# Designing a nanobody against a thioredoxin fold protein

The target is a thioredoxin fold domain-containing protein from Lacisediminimonas.

Target sequence: MRSRTAWWHWAMLLFACAPAAFAGQTMLPHPSDLRQEAALVQRWGEPLVILFSMPDCSYCPEVRTNYLAPLVRSAAGKPGPVIREIDITSQQPMRGFRGEALTAAQFSRNYKIRVSPTVLMLDQDGTVLTEPLVGSGMGGFYGAYLDRALQSAQAGLQARRKAGVQ

Starting nanobody, numbered sequentially rather than by an antibody scheme: QVQLQESGGGVVGPGGSLRLACAFSGRTFSDYNMAWFRQTPGEERDFVAAIPAIGDTTSYGDFVEGRFTITRDNAKNTVNLQMNFLKPEDTADYYCAASHPSSFSESDIYWGQGTQVTVSS

Predicted complex (target, then binder):
Amino acid sequence: MRSRTAWWHWAMLLFACAPAAFAGQTMLPHPSDLRQEAALVQRWGEPLVILFSMPDCSYCPEVRTNYLAPLVRSAAGKPGPVIREIDITSQQPMRGFRGEALTAAQFSRNYKIRVSPTVLMLDQDGTVLTEPLVGSGMGGFYGAYLDRALQSAQAGLQARRKAGVQ
Amino acid sequence: QVQLQESGGGVVGPGGSLRLACAFSGRTFSDYNMAWFRQTPGEERDFVAAIPAIGDTTSYGDFVEGRFTITRDNAKNTVNLQMNFLKPEDTADYYCAASHPSSFSESDIYWGQGTQVTVSS
């Protein structure tokens, strides 16, 4: 005669309740491998939009929260601009558009980014689509500058696709 | 406390030119970014042009297509919009706007009363 009641009572796994407590996280997604972002740009026909930030950037929170983050939420799982953030001071490893090993700081230097915030709009190959949106001196006009830059980048990307790069 | 007064609007035929002016008062003009926006009824304001307080990098809406030029005269406390090769789609109310570089909120923009530009064929 075998007892069968004991074995399913011990099948309960102890879950390490890992609190996904990213409390205080306000940053946009960081790219670890830009080939993944390039694939999204190709698939959706929408530009890669990168916020170049740094610690203690007084205007970065406004750009992030009020201008860029809403675009990420509205584009979640749907076609739209691919929004990412790179800390220009970080030695965090990443891969570039050709799989090359870089740090975030090295990637930022390759684009000559010296000022934060800077917003850059790229195609799938890392080619700049429009003039960078540099600094914070635009005051309350920032939204108009961003909208113009995004429209210009979208038009440039669509023109490349029409020319047979699709 | 900042006050803006536009002038120079009017009626013009297609291909014509107009020069808008905006008089600024109440604060130190040279501290402010200046811009022009336009609006047609039932639509949101559309960005036309901007000129910074510091530096000389002007910016234009894509529809401008090199036809408009924004300038500022800090001695006269004015900003101007030279509009050439006007099209019917340029018909709108044109607004002068001012924003201090230290204020990043759209709610802190000072607006003028607007001046009507009508381009009729």

All structures and binding changes described here are computed predictions, not experimental observations.

## 1. Mutant E106M

Q: How is E106M, in the binder's CDR3, expected to bind relative to the starting design?

A: Binding is likely impaired. Glu106 only grazes the target's Tyr67, Gly140 and Gly143, yet with methionine there the binder cannot be placed reliably. Losing the charge may matter, but such light contacts do not explain the result.

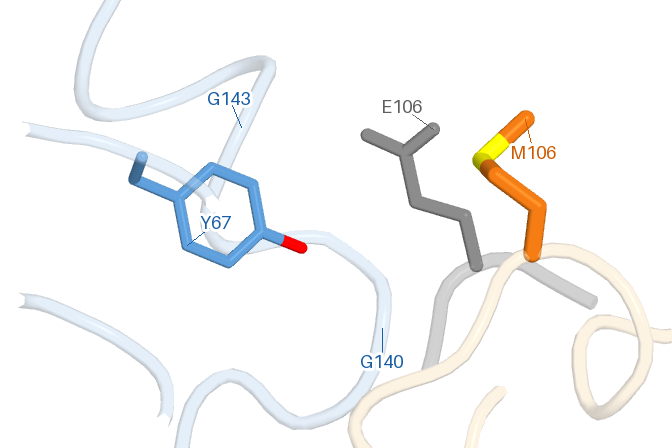
E106M laid onto the earlier pose, with the old side chain gray, the new one orange, and target Tyr67, Gly140 and Gly143 blue. Each close-up shows one of several predicted models, with close polar atoms joined by dashes; the discussion ignores those that don't recur across predictions.

## 2. Mutant S59D

Q: Is S59D, in CDR2, predicted to bind better than, worse than or the same as the starting design?

A: Better. The binder's Ser59 rests against target Tyr145. Aspartate keeps that contact and adds a hydrogen bond to Tyr145 and a salt bridge to target Arg148, so one short, negative side chain appears to satisfy both neighbors. Elsewhere, binder Glu106 settles against target Tyr67, while binder Ala50 loses its packing with Tyr145. S59D is carried forward.

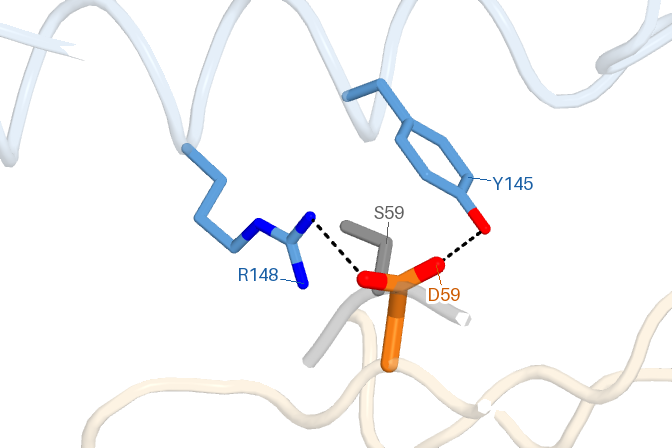
S59D beside target Tyr145 and Arg148.

## 3. Mutant H100S

Q: Is H100S, in CDR3, expected to bind worse than the best design so far?

A: Yes, worse. The binder's His100 just brushes target Gly139, and serine has similarly faint contact with Gly139 and Gly140. These contacts offer no clear cause, though histidine might help shape the loop. His100 stays.

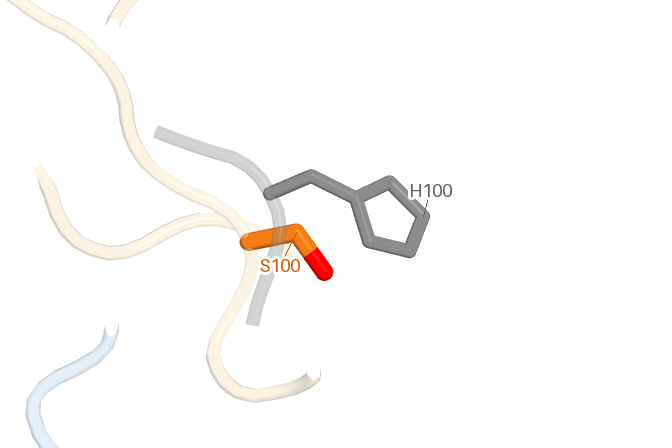
H100S, with no target residue near enough to draw.

## 4. Mutant A35G

Q: Should A35G, in CDR1, be considered a downgrade from the best design so far?

A: Yes, a large predicted downgrade. The methyl group of binder Ala35 lies against target Phe141. Glycine removes it, and no dependable bound arrangement emerges. The substitution may leave a gap beside the aromatic ring or loosen the binder's backbone. Alanine is retained.

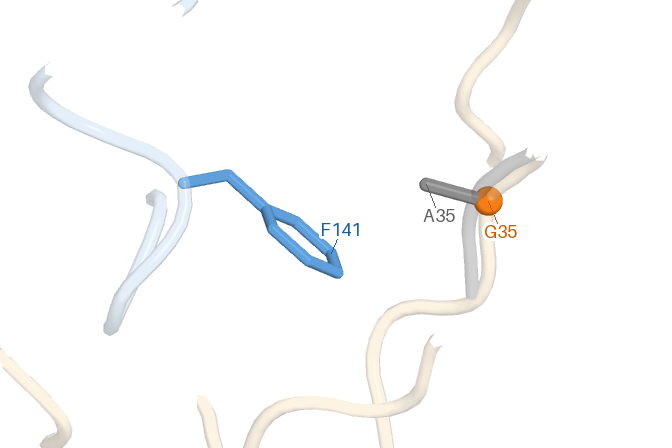
A35G laid onto the earlier pose, beside target Phe141.

## 5. Mutant S103N

Q: What is the expected binding outcome of S103N, in CDR3, relative to the best design so far?

A: Likely comparable. Binder Ser103 forms a backbone-to-backbone hydrogen bond with target Gly140, and asparagine preserves it. A bond made by main-chain atoms can survive a change of side chain, which probably explains the tolerance. Binder Ala50 regains contact with target Tyr145 without evident benefit, and Ser103 stays.

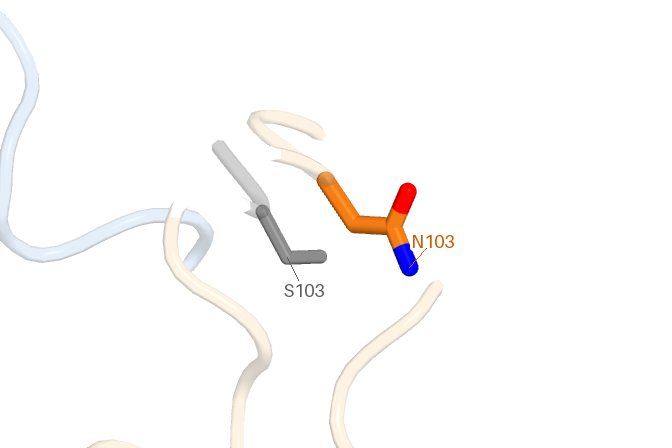
S103N, with no target residue close enough to be shown.

## 6. Mutant S105H

Q: Does S105H, in CDR3, make predicted binding better, worse or the same?

A: About the same as in the best design so far. Binder Ser105 scarcely reaches target Glu62 and Gly140, whereas histidine lies against Glu62 and hydrogen bonds to it. The new bond may only repay the cost of taking these polar groups away from water. The substitution is not kept.

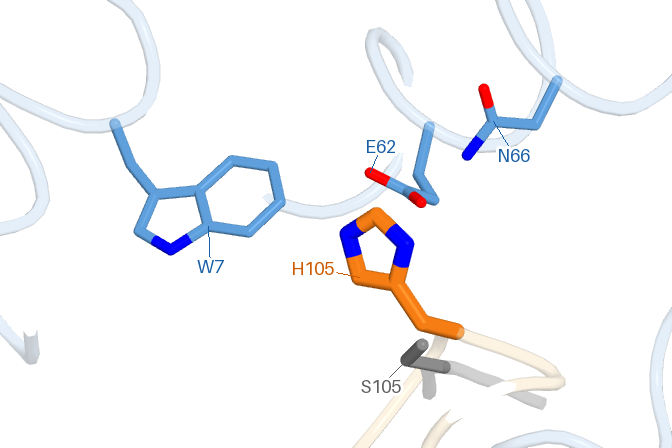
S105H with target Trp7, Glu62 and Asn66.

## 7. Mutant E106S

Q: Is E106S predicted to bind worse than the best design so far?

A: Yes, far worse. In the current design, Glu106 of CDR3 leans against target Tyr67. With serine, the binder's placement becomes uncertain. Both this small polar residue and the longer, nonpolar methionine fall short, suggesting that glutamate's charge, perhaps together with its reach, matters. Glu106 remains.

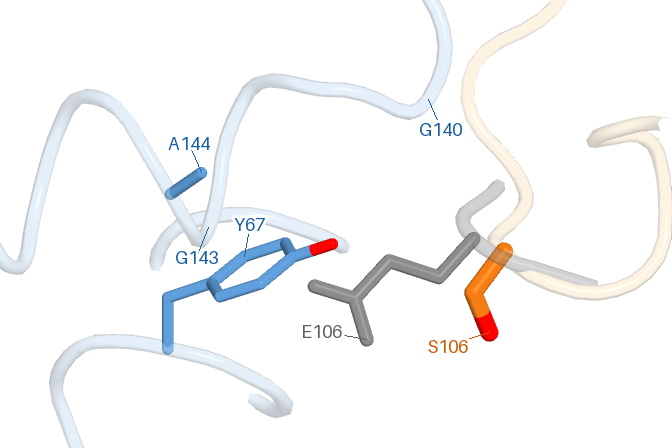
E106S laid onto the earlier pose, with target Tyr67, Gly140, Gly143 and Ala144.

## 8. Mutant A97F

Q: Would A97F, at the base of CDR3, count as a downgrade from the best design so far?

A: Yes, a severe one is predicted. Binder Ala97, like Ala35, sits against target Phe141, and the phenylalanine mutant has no trustworthy pose. Aromatic rings can pack well together, but here the added ring probably takes up space that Phe141 needs. Ala97 is kept.

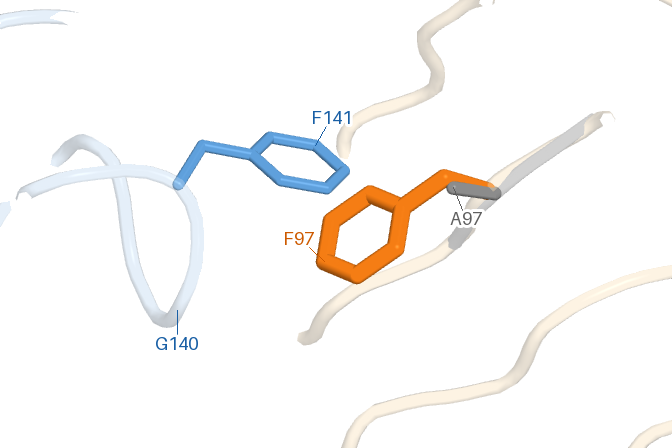
A97F laid onto the earlier pose, near target Gly140 and Phe141.

## 9. Mutant D59F

Q: How should we expect D59F, in CDR2, to bind relative to the best design so far?

A: Binding is likely impaired. Phenylalanine still contacts target Tyr145, but gives up aspartate's hydrogen bond to that residue and its salt bridge to target Arg148. The original serine also offers packing alone, so the polar interactions seem to be aspartate's advantage. Asp59 stays.

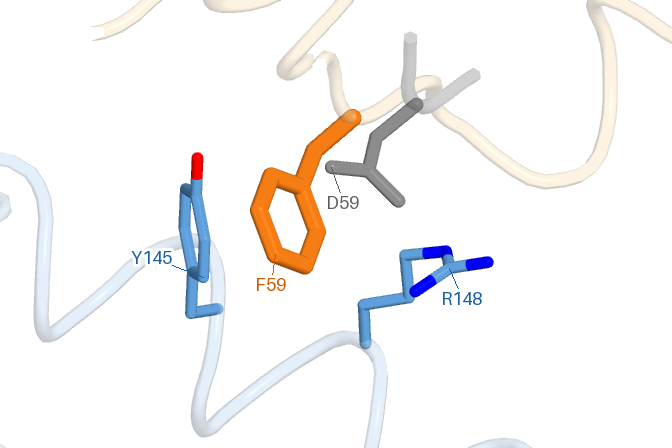
D59F beside target Tyr145 and Arg148.

## 10. Mutant F104M

Q: Is F104M, in CDR3, better than, worse than or the same as the best design so far in predicted binding?

A: Far better. Binder Phe104 nestles among the target's Tyr59, Glu62, Val63, Ser136 and Tyr142. Methionine keeps these contacts, and its backbone gains a hydrogen bond to target Tyr67. A flexible hydrophobic chain plausibly fills this pocket while letting the backbone sit more favorably than a rigid ring allows.

Elsewhere, binder Ala50 packs against target Tyr145 again, and binder Glu106 eases away from Tyr67. F104M is carried forward with S59D.

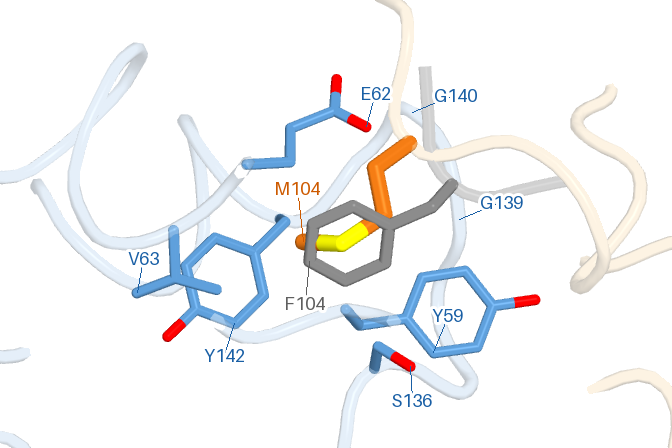
F104M among target Tyr59, Glu62, Val63, Ser136 and Tyr142.

## 11. Mutant M104H

Q: Is M104H expected to weaken binding compared with the best design so far?

A: Yes, greatly. Of methionine's contacts, histidine retains only target Tyr59. The backbone hydrogen bond to target Tyr67 disappears, as does the one between binder Ser103 and target Gly140. A polar ring seems poorly suited to this largely hydrophobic pocket, and the disturbance appears to spread along CDR3. Met104 stays.

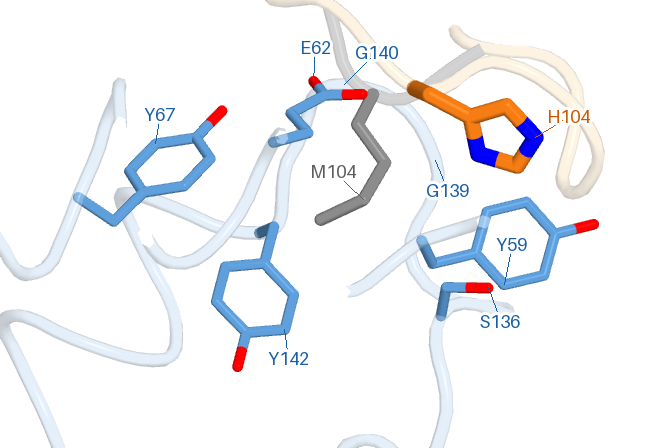
M104H with target residues including Tyr59, Tyr67, Gly140 and Tyr142.

## 12. Mutant A97I

Q: Should we regard A97I, in CDR3, as a downgrade from the best design so far?

A: Yes, a large predicted downgrade. Alanine fits against target Phe141, while isoleucine leaves the binder without a convincing placement. Both isoleucine and phenylalanine are hydrophobic and both fare badly here, which points to size as the likely limit. Ala97 remains.

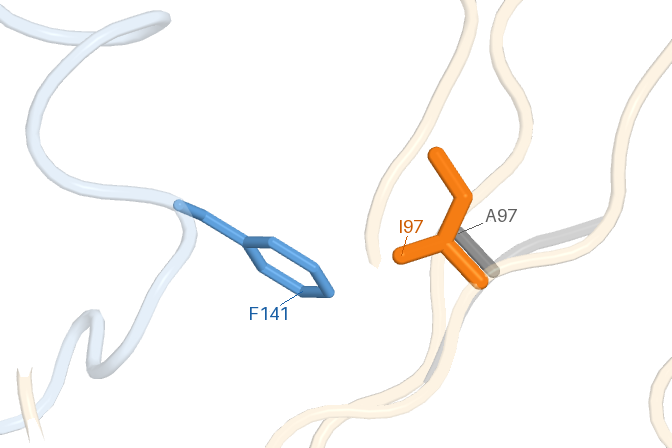
A97I next to target Phe141.

## 13. Mutant E106G

Q: What binding outcome is expected for E106G relative to the best design so far?

A: Likely much impaired. Binder Glu106 now only skims target Tyr67, Gly140 and Gly143, yet removing its side chain leaves no reliable pose. Direct contacts again fail to explain the loss. Glutamate may instead support the conformation of CDR3, and it is retained.

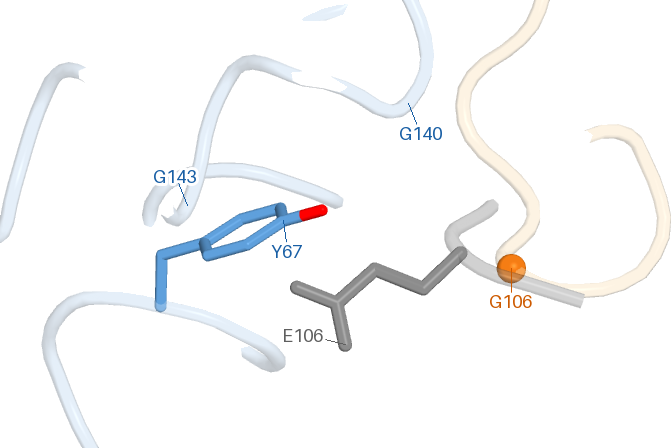
E106G laid onto the earlier pose, with target Tyr67, Gly140 and Gly143.

## 14. Mutant P52Q

Q: Compared with the best design so far, is P52Q, in CDR2, predicted to bind better, worse or the same?

A: Better. Binder Pro52 lightly touches target Met138, and glutamine brushes both Met138 and Tyr145. So small a change in contact does not clearly account for the gain. The longer side chain or release from proline's backbone constraint might help. P52Q joins S59D and F104M.

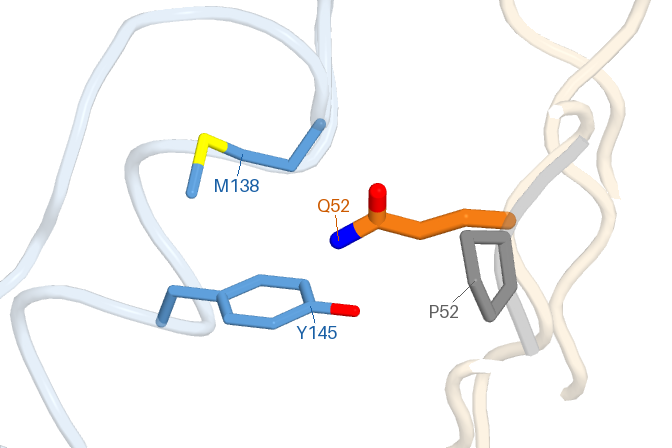
P52Q near target Met138 and Tyr145.

## 15. Mutant E106W

Q: Do the predictions have E106W binding worse than the best design so far?

A: Yes, far worse. Glutamate's faint contacts with target Tyr67, Gly140 and Gly143 give way to a tryptophan with no consistent target partner, and the binder shifts position. Uncharged replacements of very different sizes have now lost ground, consistent with a role for charge at this CDR3 site. Glu106 stays.

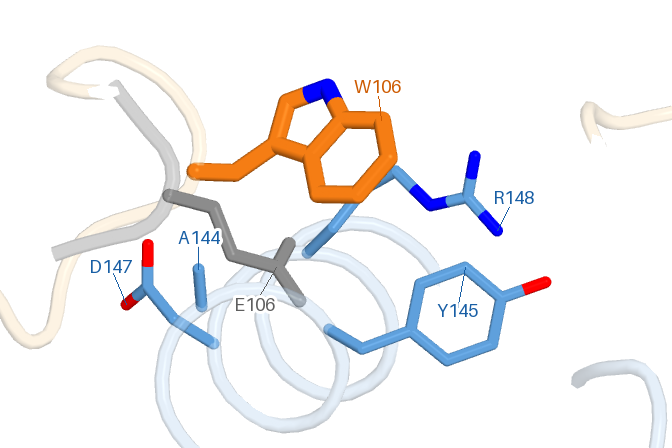
E106W with the old binder laid onto the new pose, near target Ala144, Tyr145, Asp147 and Arg148.

## 16. Mutant M104Q

Q: Does M104Q amount to a downgrade from the best design so far?

A: Yes, a steep predicted downgrade. Glutamine keeps only target Tyr59 among methionine's partners. Binder Ser102 and Ser103 also lose their backbone hydrogen bonds to target Tyr59 and Gly140, respectively. New packing of Ser103 with target Gly139, and of binder Glu106 with target Tyr67, does not compensate. Glutamine resembles methionine in length and flexibility, so its polar amide is the probable problem. Met104 is kept.

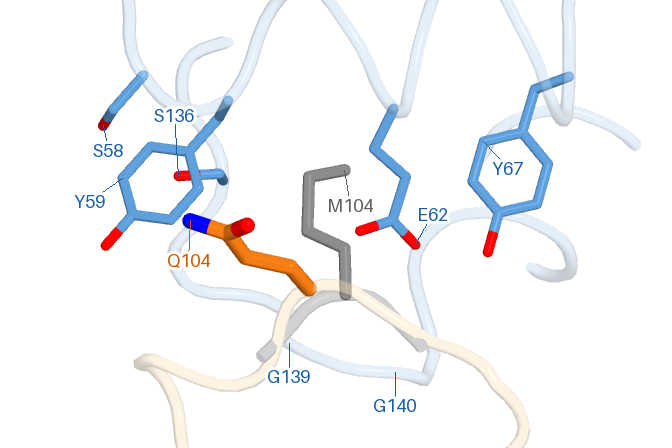
M104Q with target residues including Tyr59, Glu62, Tyr67 and Gly140.

## The final design and what the target wants

The best design overall carries P52Q, S59D and F104M. It is predicted to bind far better than the starting nanobody, and its interface is modelled with confidence.

Final sequence: QVQLQESGGGVVGPGGSLRLACAFSGRTFSDYNMAWFRQTPGEERDFVAAIQAIGDTTDYGDFVEGRFTITRDNAKNTVNLQMNFLKPEDTADYYCAASHPSSMSESDIYWGQGTQVTVSS

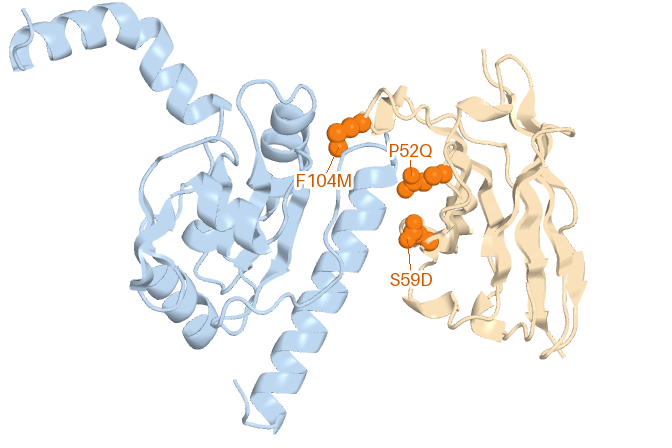
The final complex, with the target pale blue, the binder pale orange and the side chains that differ from the start as orange spheres.

The predictions favor a snug seat for target Phe141, lined by binder Asn33, Ala35, Phe37, Ala97, Ser99 and Ile109. Alanine is preferred over glycine at position 35 and over bulkier residues at 97. The target's glycine-rich loop is also held through its backbone, by hydrogen bonds from binder Asn33, Ser99 and Ser103.

At binder position 104, they favor a flexible hydrophobic side chain for the pocket around target Tyr59, Val63 and Tyr142. Methionine does much better than phenylalanine, and polar histidine and glutamine are best avoided. At binder position 59, aspartate is favored, engaging both target Tyr145 and Arg148.

Light contact does not make a position free to change. The predictions prefer Gln52, His100 and especially Glu106 in the binder, for reasons the contacts leave unclear. By contrast, asparagine at 103 and histidine at 105 are tolerated without gain, even though the latter adds a hydrogen bond.